Reshaping a minibinder against the terminase small subunit

The target is a terminase small subunit, part of the machinery many viruses use to package their DNA. The site is a mostly helical surface where nonpolar patches alternate with charged side chains.

The target sequence is: MTEKEIKEEEQRITNLNEYYLELFCPPDEDNEGRKEFDKMKGLILNLARCEAGLEQLHEALQESGGIVLRHPRNPQLLKANPLNAEIVKQRAQMVNIMQMLERHLGSNADYEEDELNEFM

The starting binder, 69 residues long, is: DEDYEEIYIFEISRLIKFAERKGFNPDELEEVDKEAKELYEMLAEADDEDDLYILDDKVYKLRRKIRNR

This is the structural model for those sequences.
């Protein structure tokens, strides 16, 4: 990768990291949640890195012709873009990271939502 | 050879929660719920990997829509 491409990827990761830090940050009053949040910042950065890679794959998908490619000599023949399989694999990794975060950070919010659902 | 159905079910549910945490108003949340329902239906009707790839593209677009709101 060129220095320009490295800087662009680092900025994408930084933006995504800030986004997820804001989404997962507990209220100021929640001292226990804040302790867990601080422990999870490395995993949040890994989520941001994984999603940044997924965005790069989707950009490459579009630049190469989208989800379905036409055969160059017979445009009636269609095939799936080979990048699709890599995108699905990267999404599975991203979901795994999200599941780990939910186990440590989302359980309190999920319990509150579950309590409300029980009244309904 | 993972269970893609479970992966996509989880992600779609989290997109709804991310919209809630980002402070979408009730009309915006109703739109996200409608889009999520369409994605769940596509997942249930998917027959092959090509259907899954189309679904994945739509999940990606919804994720970006919520993030960029």

All structures and binding outcomes here are computed, and none has been tested by experiment.

From the binder's first helix, Ile7 and Phe10 rest around the target's Val95, while Phe18 meets its Tyr20, Leu23, Phe24 and Met98. From the third helix, Tyr53 covers the target's Ala80, Asn84 and Val88. Each step makes replacements in the incumbent, the best design so far, and they carry forward only if the variant improves on it.

Step 1 changes glutamate 11 to glutamine and aspartate 56 to isoleucine. The predicted outcome is a decline in binding. Both acids, on the first and third helices respectively, form salt bridges with the target's Arg91. With neutral replacements the binder sits differently: Gln11 hydrogen-bonds to target Glu51, and Ile56 only grazes target His58. The starting design stays.

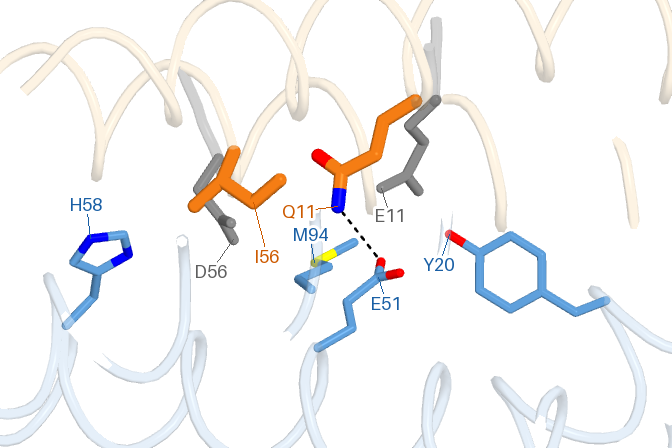
Glutamate 11 to glutamine and aspartate 56 to isoleucine, with the old binder overlaid on the new pose, old side chains gray, new ones orange, and target Tyr20, Glu51, His58 and Met94 blue. Dashes in these pictures mark polar contacts in a single prediction; the text goes by what most predictions agree on, which may be fewer bonds.

In step 2, phenylalanine 10 to leucine and glutamate 11 to lysine make the modeled binder far less sticky. Phe10 lies against the target's Val95, Met98 and Gln99. Leucine offers less surface, and lysine brings positive charge toward target Arg91. Either could hurt, but the variant cannot be placed reliably, so its contacts are unknown.

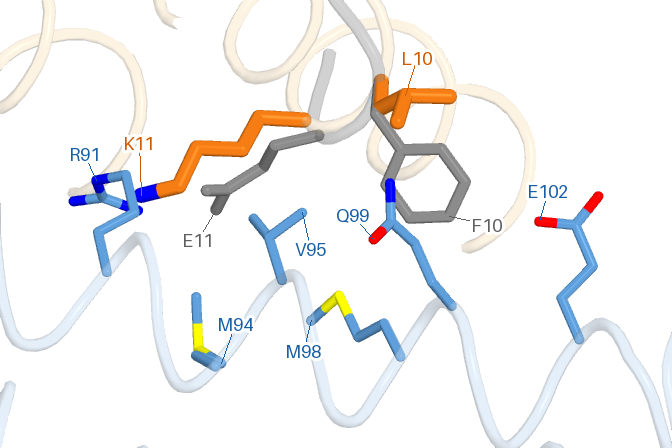
Phenylalanine 10 to leucine and glutamate 11 to lysine, overlaid on the earlier pose near target Arg91, Val95, Met98 and Gln99.

The step 3 variant, lysine 17 to methionine with phenylalanine 18 to threonine, is expected to lose affinity. Met17 gives up a salt bridge to target Asp110. The small Thr18 leaves the nonpolar patch that the ring covered and just brushes target Tyr19. The binder's Arg14 also loses its bridge to target Glu102, suggesting that this whole stretch loosens.

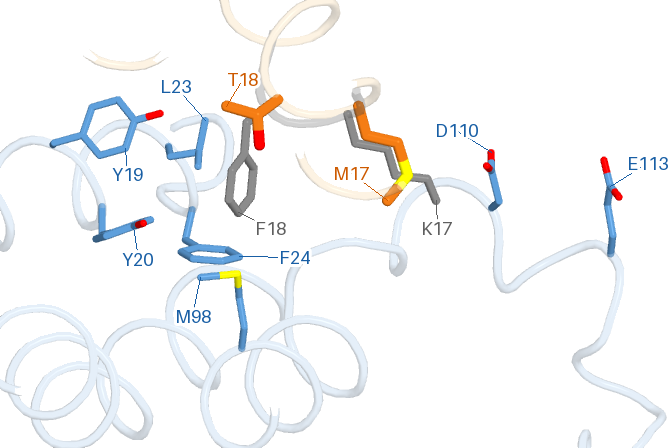
Phenylalanine 18 to threonine and lysine 17 to methionine, beside target Tyr19, Tyr20, Leu23, Phe24, Met98 and Asp110.

Step 4 changes glutamate 11 to phenylalanine, lysine 17 to glutamate and arginine 64 to valine. The computed result is a steep decline in binding. The binder repositions, and Phe11 meets the target's Phe24, Leu47 and Met98 instead of Arg91. Neither Glu17 nor Val64 holds a contact. The new nonpolar packing apparently cannot make up for the original arrangement.

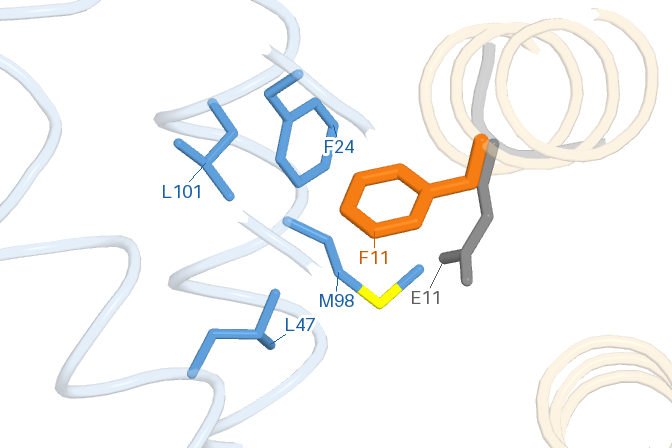
Glutamate 11 to phenylalanine among target Phe24, Leu47, Met98 and Leu101, with the old binder overlaid on the new pose.

In step 5, tyrosine 4 to threonine, glutamate 11 to glutamine and tyrosine 53 to phenylalanine leave the binder much less sticky in the model. Thr4 loses touch with target Val88, and Gln11 trades the bridge to target Arg91 for contact with Val95. Phe53 keeps the tyrosine's partners and adds target Ile67, so the damage may lie in the first helix, where Phe18 also loses packing.

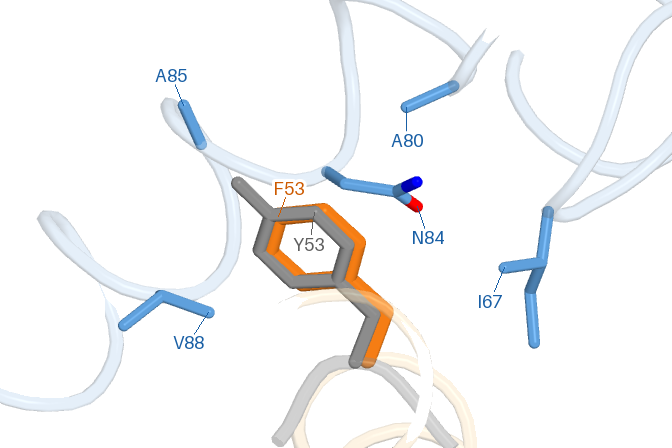
Tyrosine 53 to phenylalanine, with target Ile67, Ala80, Asn84, Ala85 and Val88.

The step 6 variant combines glutamate 30 to lysine, tyrosine 53 to alanine and arginine 64 to leucine, and is predicted to lose affinity. Binder position 30 stays off the interface, and position 64 skims target Glu55 either way. Ala53 touches target Ile67 but no longer covers Ala80, Asn84 and Val88, making the missing ring the likeliest cause.

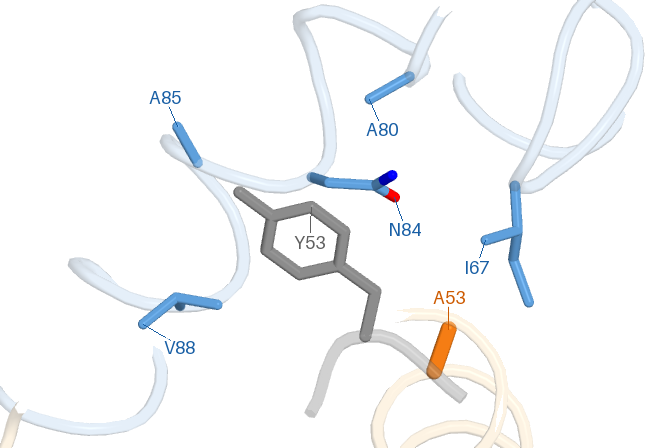
Tyrosine 53 to alanine, facing target Ile67, Ala80, Asn84 and Val88.

Step 7 changes aspartate 57 to alanine and arginine 67 to methionine. Predicted binding is about the same. Ala57 still rests on the target's Ile67. The binder's Met67 abandons the arginine's packing with target Leu16 and Tyr19 and its bridges to Glu51 and Glu55. The binder's Arg63 picks up that Glu55, which may compensate. The incumbent stays.

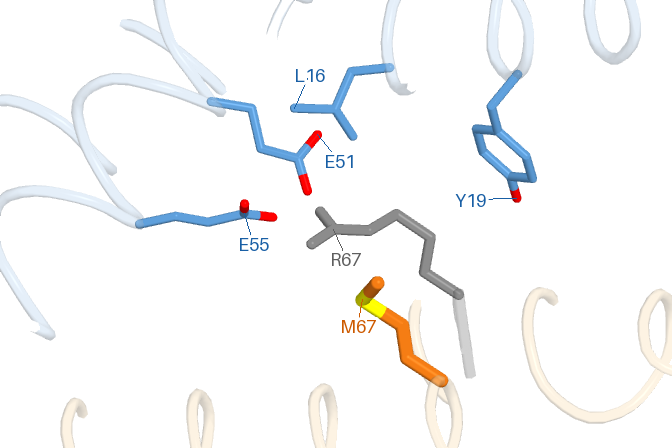
Arginine 67 to methionine, near target Leu16, Tyr19, Glu51 and Glu55.

In step 8, tyrosine 8 to lysine and arginine 64 to alanine render the modeled binder far less sticky. Tyr8 leans on the target's Arg91, while Arg64 hardly reaches the target. An aromatic ring suits an arginine neighbor, whereas lysine could repel it. That remains an inference, because no dependable bound arrangement emerges.

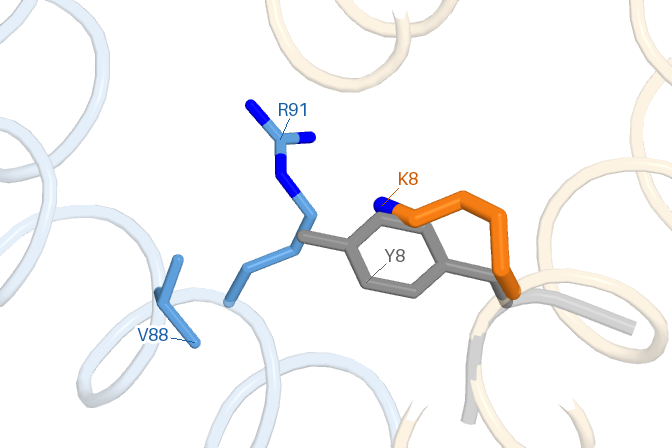
Tyrosine 8 to lysine, with target Val88 and Arg91.

The step 9 variant, with glutamate 11 to leucine, lysine 22 to serine and aspartate 56 to phenylalanine, is expected to lose a great deal of affinity. The salt bridges to target Arg91 vanish and the binder shifts. Leu11 finds target Met98, Phe56 lies against target Leu54, Arg91, Met94 and Val95, and Ser22 has no lasting contact. As in step 1, removing both acids accompanies a different placement, so together they may help orient the binder.

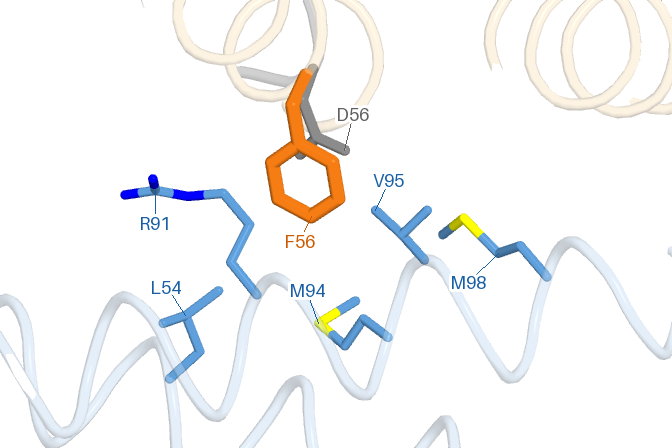
Aspartate 56 to phenylalanine near target Leu54, Arg91, Met94 and Val95, with the old binder overlaid on the new pose.

Step 10 changes arginine 14 to lysine, lysine 17 to tyrosine and valine 59 to glutamate. The modeled outcome is weaker binding. Lys14 preserves the bridge to target Glu102, and Glu59 adds one to target Arg91, but Tyr17 loses target Asp110 and only grazes Leu23. With bridges both gained and lost, the contacts do not clearly explain the decline.

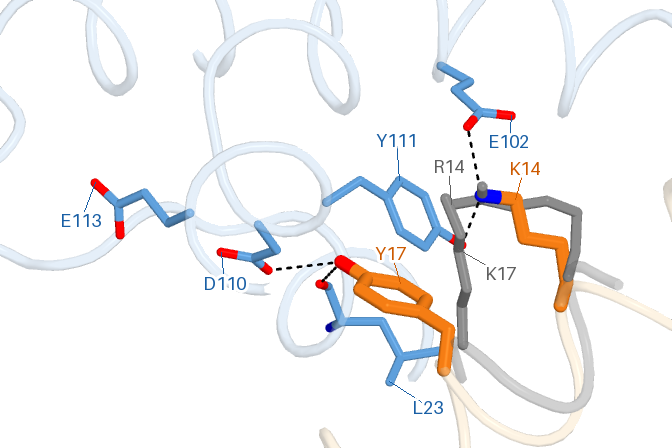
Arginine 14 to lysine and lysine 17 to tyrosine, near target Leu23, Glu102 and Asp110.

In step 11, tyrosine 4 to aspartate and arginine 63 to lysine make the binder stickier in the model. Lys63 keeps the hydrogen bond to target Tyr20 and the bridge to Glu51, and in this structure avoids the arginine's close approach to target Arg91. Reduced repulsion may help, although Asp4, which retains only faint contact with target Val88, changes at the same time. Both replacements enter the incumbent.

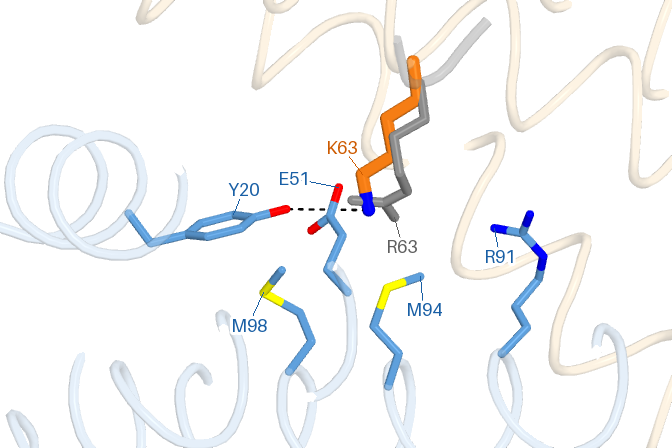
Arginine 63 to lysine, among target Tyr20, Glu51, Arg91 and Met94.

The step 12 variant, serine 13 to asparagine with tyrosine 53 to alanine, is predicted to lose affinity against this new incumbent. Asn13 scarcely reaches target Glu115. Ala53 keeps target Asn84 but loses Ala80 and Val88, and the binder's Asp57 parts from target Ile67. A methyl group again seems too small for this surface.

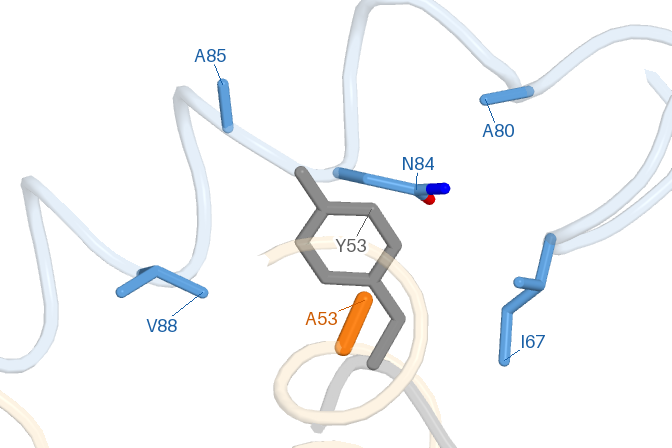
Tyrosine 53 to alanine, beside target Ile67, Ala80, Asn84, Ala85 and Val88.

Step 13 changes glutamate 2 to methionine and tyrosine 53 to alanine. The computed outcome is a large decline in binding. Met2, in the binder's opening loop, gains contact with target Val95, while Ala53 touches target Ile67 and Asn84 but leaves Ala80 and Val88. The ring is again the suspect, though the contacts do not show why this drop is larger.

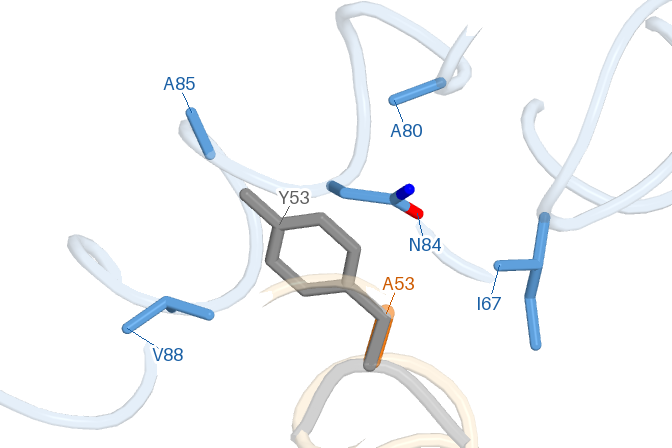
Tyrosine 53 to alanine, shown against target Ile67, Ala80, Asn84 and Val88.

In step 14, tyrosine 40 to leucine and aspartate 50 to isoleucine render the modeled binder stickier. Position 40, on the second helix, has no regular target contact before or after. On the third helix, Asp50 only skims target Ala80, whereas Ile50 settles onto both Ala80 and Val68. A branched hydrocarbon suits these nonpolar strand residues and plausibly helps, though it is not tested alone. Both replacements carry forward.

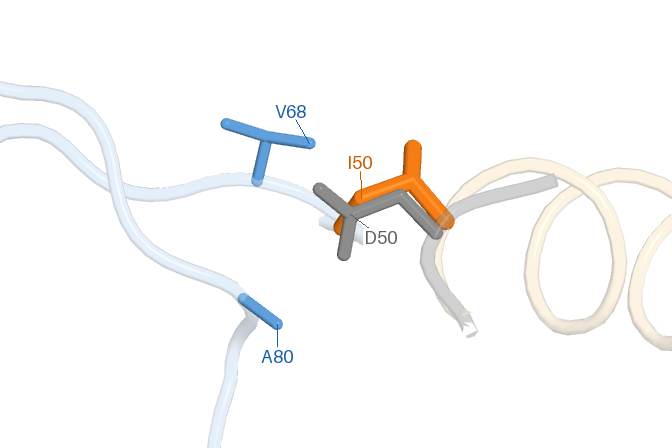
Aspartate 50 to isoleucine, with target Val68 and Ala80.

The step 15 variant, with glutamate 2 to methionine, serine 13 to asparagine and arginine 14 to methionine, is expected to gain affinity. Met2 reaches target Gln99, and Asn13 makes no steady contact. Met14 lies against target Glu102 in place of the old salt bridge, and the binder's Lys17 takes over the charge pairing. The group may thus add packing while keeping that acid partnered. All three join the incumbent.

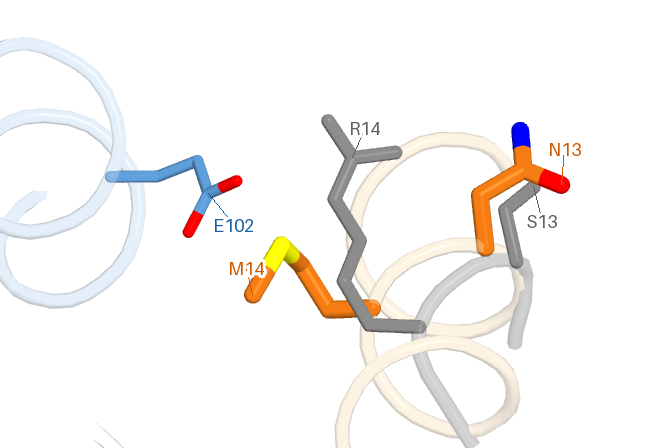
Arginine 14 to methionine and serine 13 to asparagine, with target Glu102.

Step 16 changes tyrosine 53 to lysine and arginine 67 to lysine. Predicted binding falls sharply. Lys53 touches target Ile67 and Asn84 but not Ala80 or Val88, and the binder's Ile50 slips off Ala80 too. Lys67 keeps most of the arginine's contacts, losing the bridge to target Glu51. Since step 7 tolerates a greater loss there, trading the flat ring at 53 for a flexible, charged chain looks more costly.

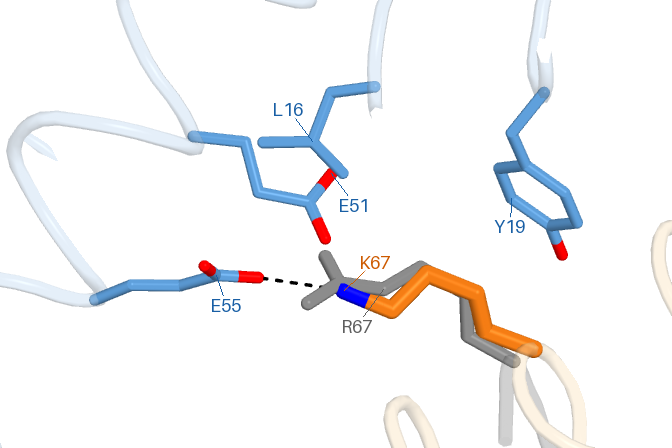
Arginine 67 to lysine, near target Leu16, Tyr19, Glu51 and Glu55.

In step 17, glutamate 49 to valine and aspartate 56 to arginine leave the modeled binder about as sticky as before. Val49 loses a faint contact with target Ala80. Arg56 forfeits the bridge to target Arg91, yet lies along that residue and Ile87 and hydrogen-bonds to target Asn84. These contacts may offset the charge reversal. Neither replacement is kept.

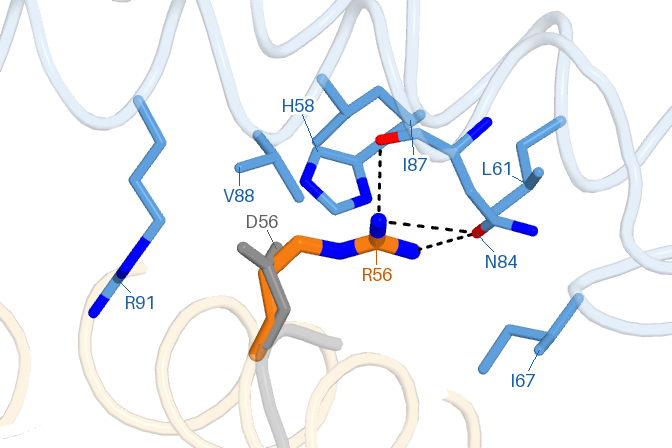
Aspartate 56 to arginine, with target residues including Asn84, Ile87 and Arg91.

The step 18 variant, glutamate 11 to alanine with arginine 64 to leucine, is predicted to roughly match the incumbent's affinity. Ala11 only brushes target Arg91 and Val95, and position 64 remains marginal. The binder's Met2 and Met14 gain contact with target Val95 and Met98, respectively, perhaps compensating. Glu11's salt bridge therefore appears dispensable in this setting, but the incumbent stays.

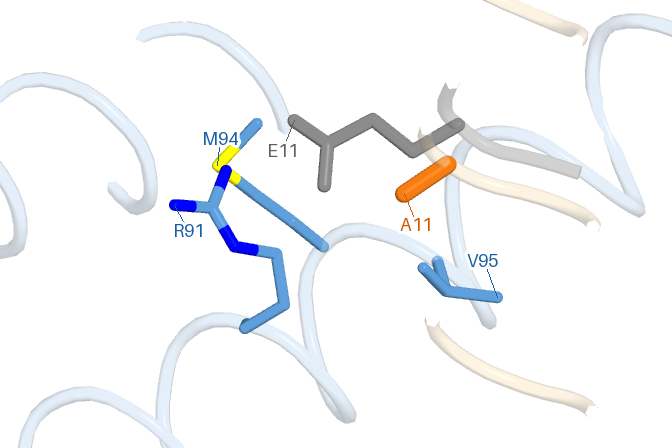
Glutamate 11 to alanine, beside target Arg91, Met94 and Val95.

Step 19 changes isoleucine 7 to tryptophan, lysine 22 to asparagine and valine 59 to tyrosine. The predicted outcome is much weaker binding. Ile7 fits against target Ala92 and Val95, while Trp7 finds no stable contact, perhaps because it is too bulky. Asn22 hydrogen-bonds to target Tyr19 and Tyr59 meets target Arg91, but the binder's Met2, Phe10 and Met14 all lose packing.

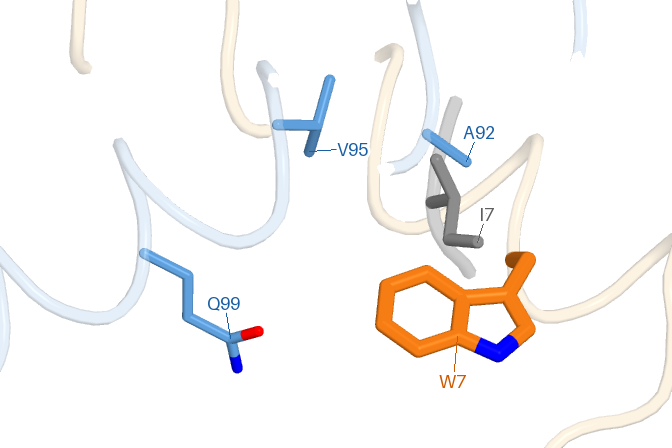
Isoleucine 7 to tryptophan, near target Ala92, Val95 and Gln99.

The best design is the incumbent from step 15, carrying Met2, Asp4, Asn13, Met14, Leu40, Ile50 and Lys63. It is predicted to bind far better than the starting design, and its interface is modeled with confidence.

Its sequence is: DMDDEEIYIFEINMLIKFAERKGFNPDELEEVDKEAKELLEMLAEADDEIDLYILDDKVYKLKRKIRNR

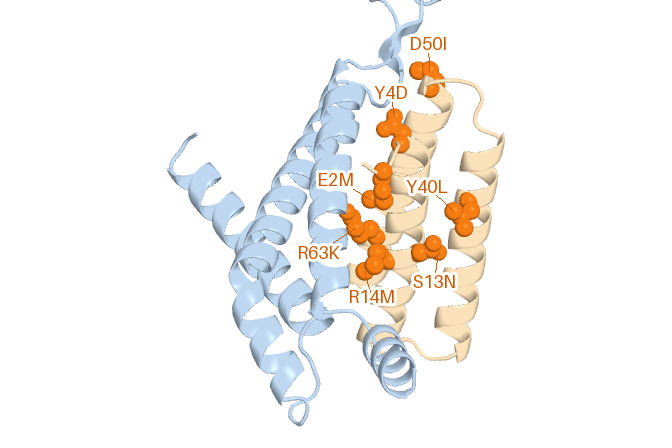
The whole final complex, with the target pale blue, the binder pale orange and side chains that differ from the start as orange spheres.

The predictions favor a binder that covers this target's nonpolar patches with side chains of fitting size. On the first helix, that means a compact Ile7 against target Ala92 and Val95, aromatic Phe10 and Phe18 around target Met98, and Tyr8 beside target Arg91. On the third, it means Ile50 on target Val68 and Ala80, and a ring at 53 spanning target Ala80, Asn84 and Val88. Methionines at binder positions 2 and 14 add packing near target Gln99 and Glu102. Because every step combines replacements, these individual preferences are inferences.

The favored design also partners the target's charges: binder Glu11 and Asp56 with Arg91, binder Lys17 with Glu102, and binder Lys63 and Arg67 with the acidic patch at Glu51 and Glu55. Individual bridges can go with little predicted cost when other contacts appear. The predictions argue against removing both acids together, putting lysine at 8 or 11, crowding position 7, or giving up the rings at 10, 18 and especially 53.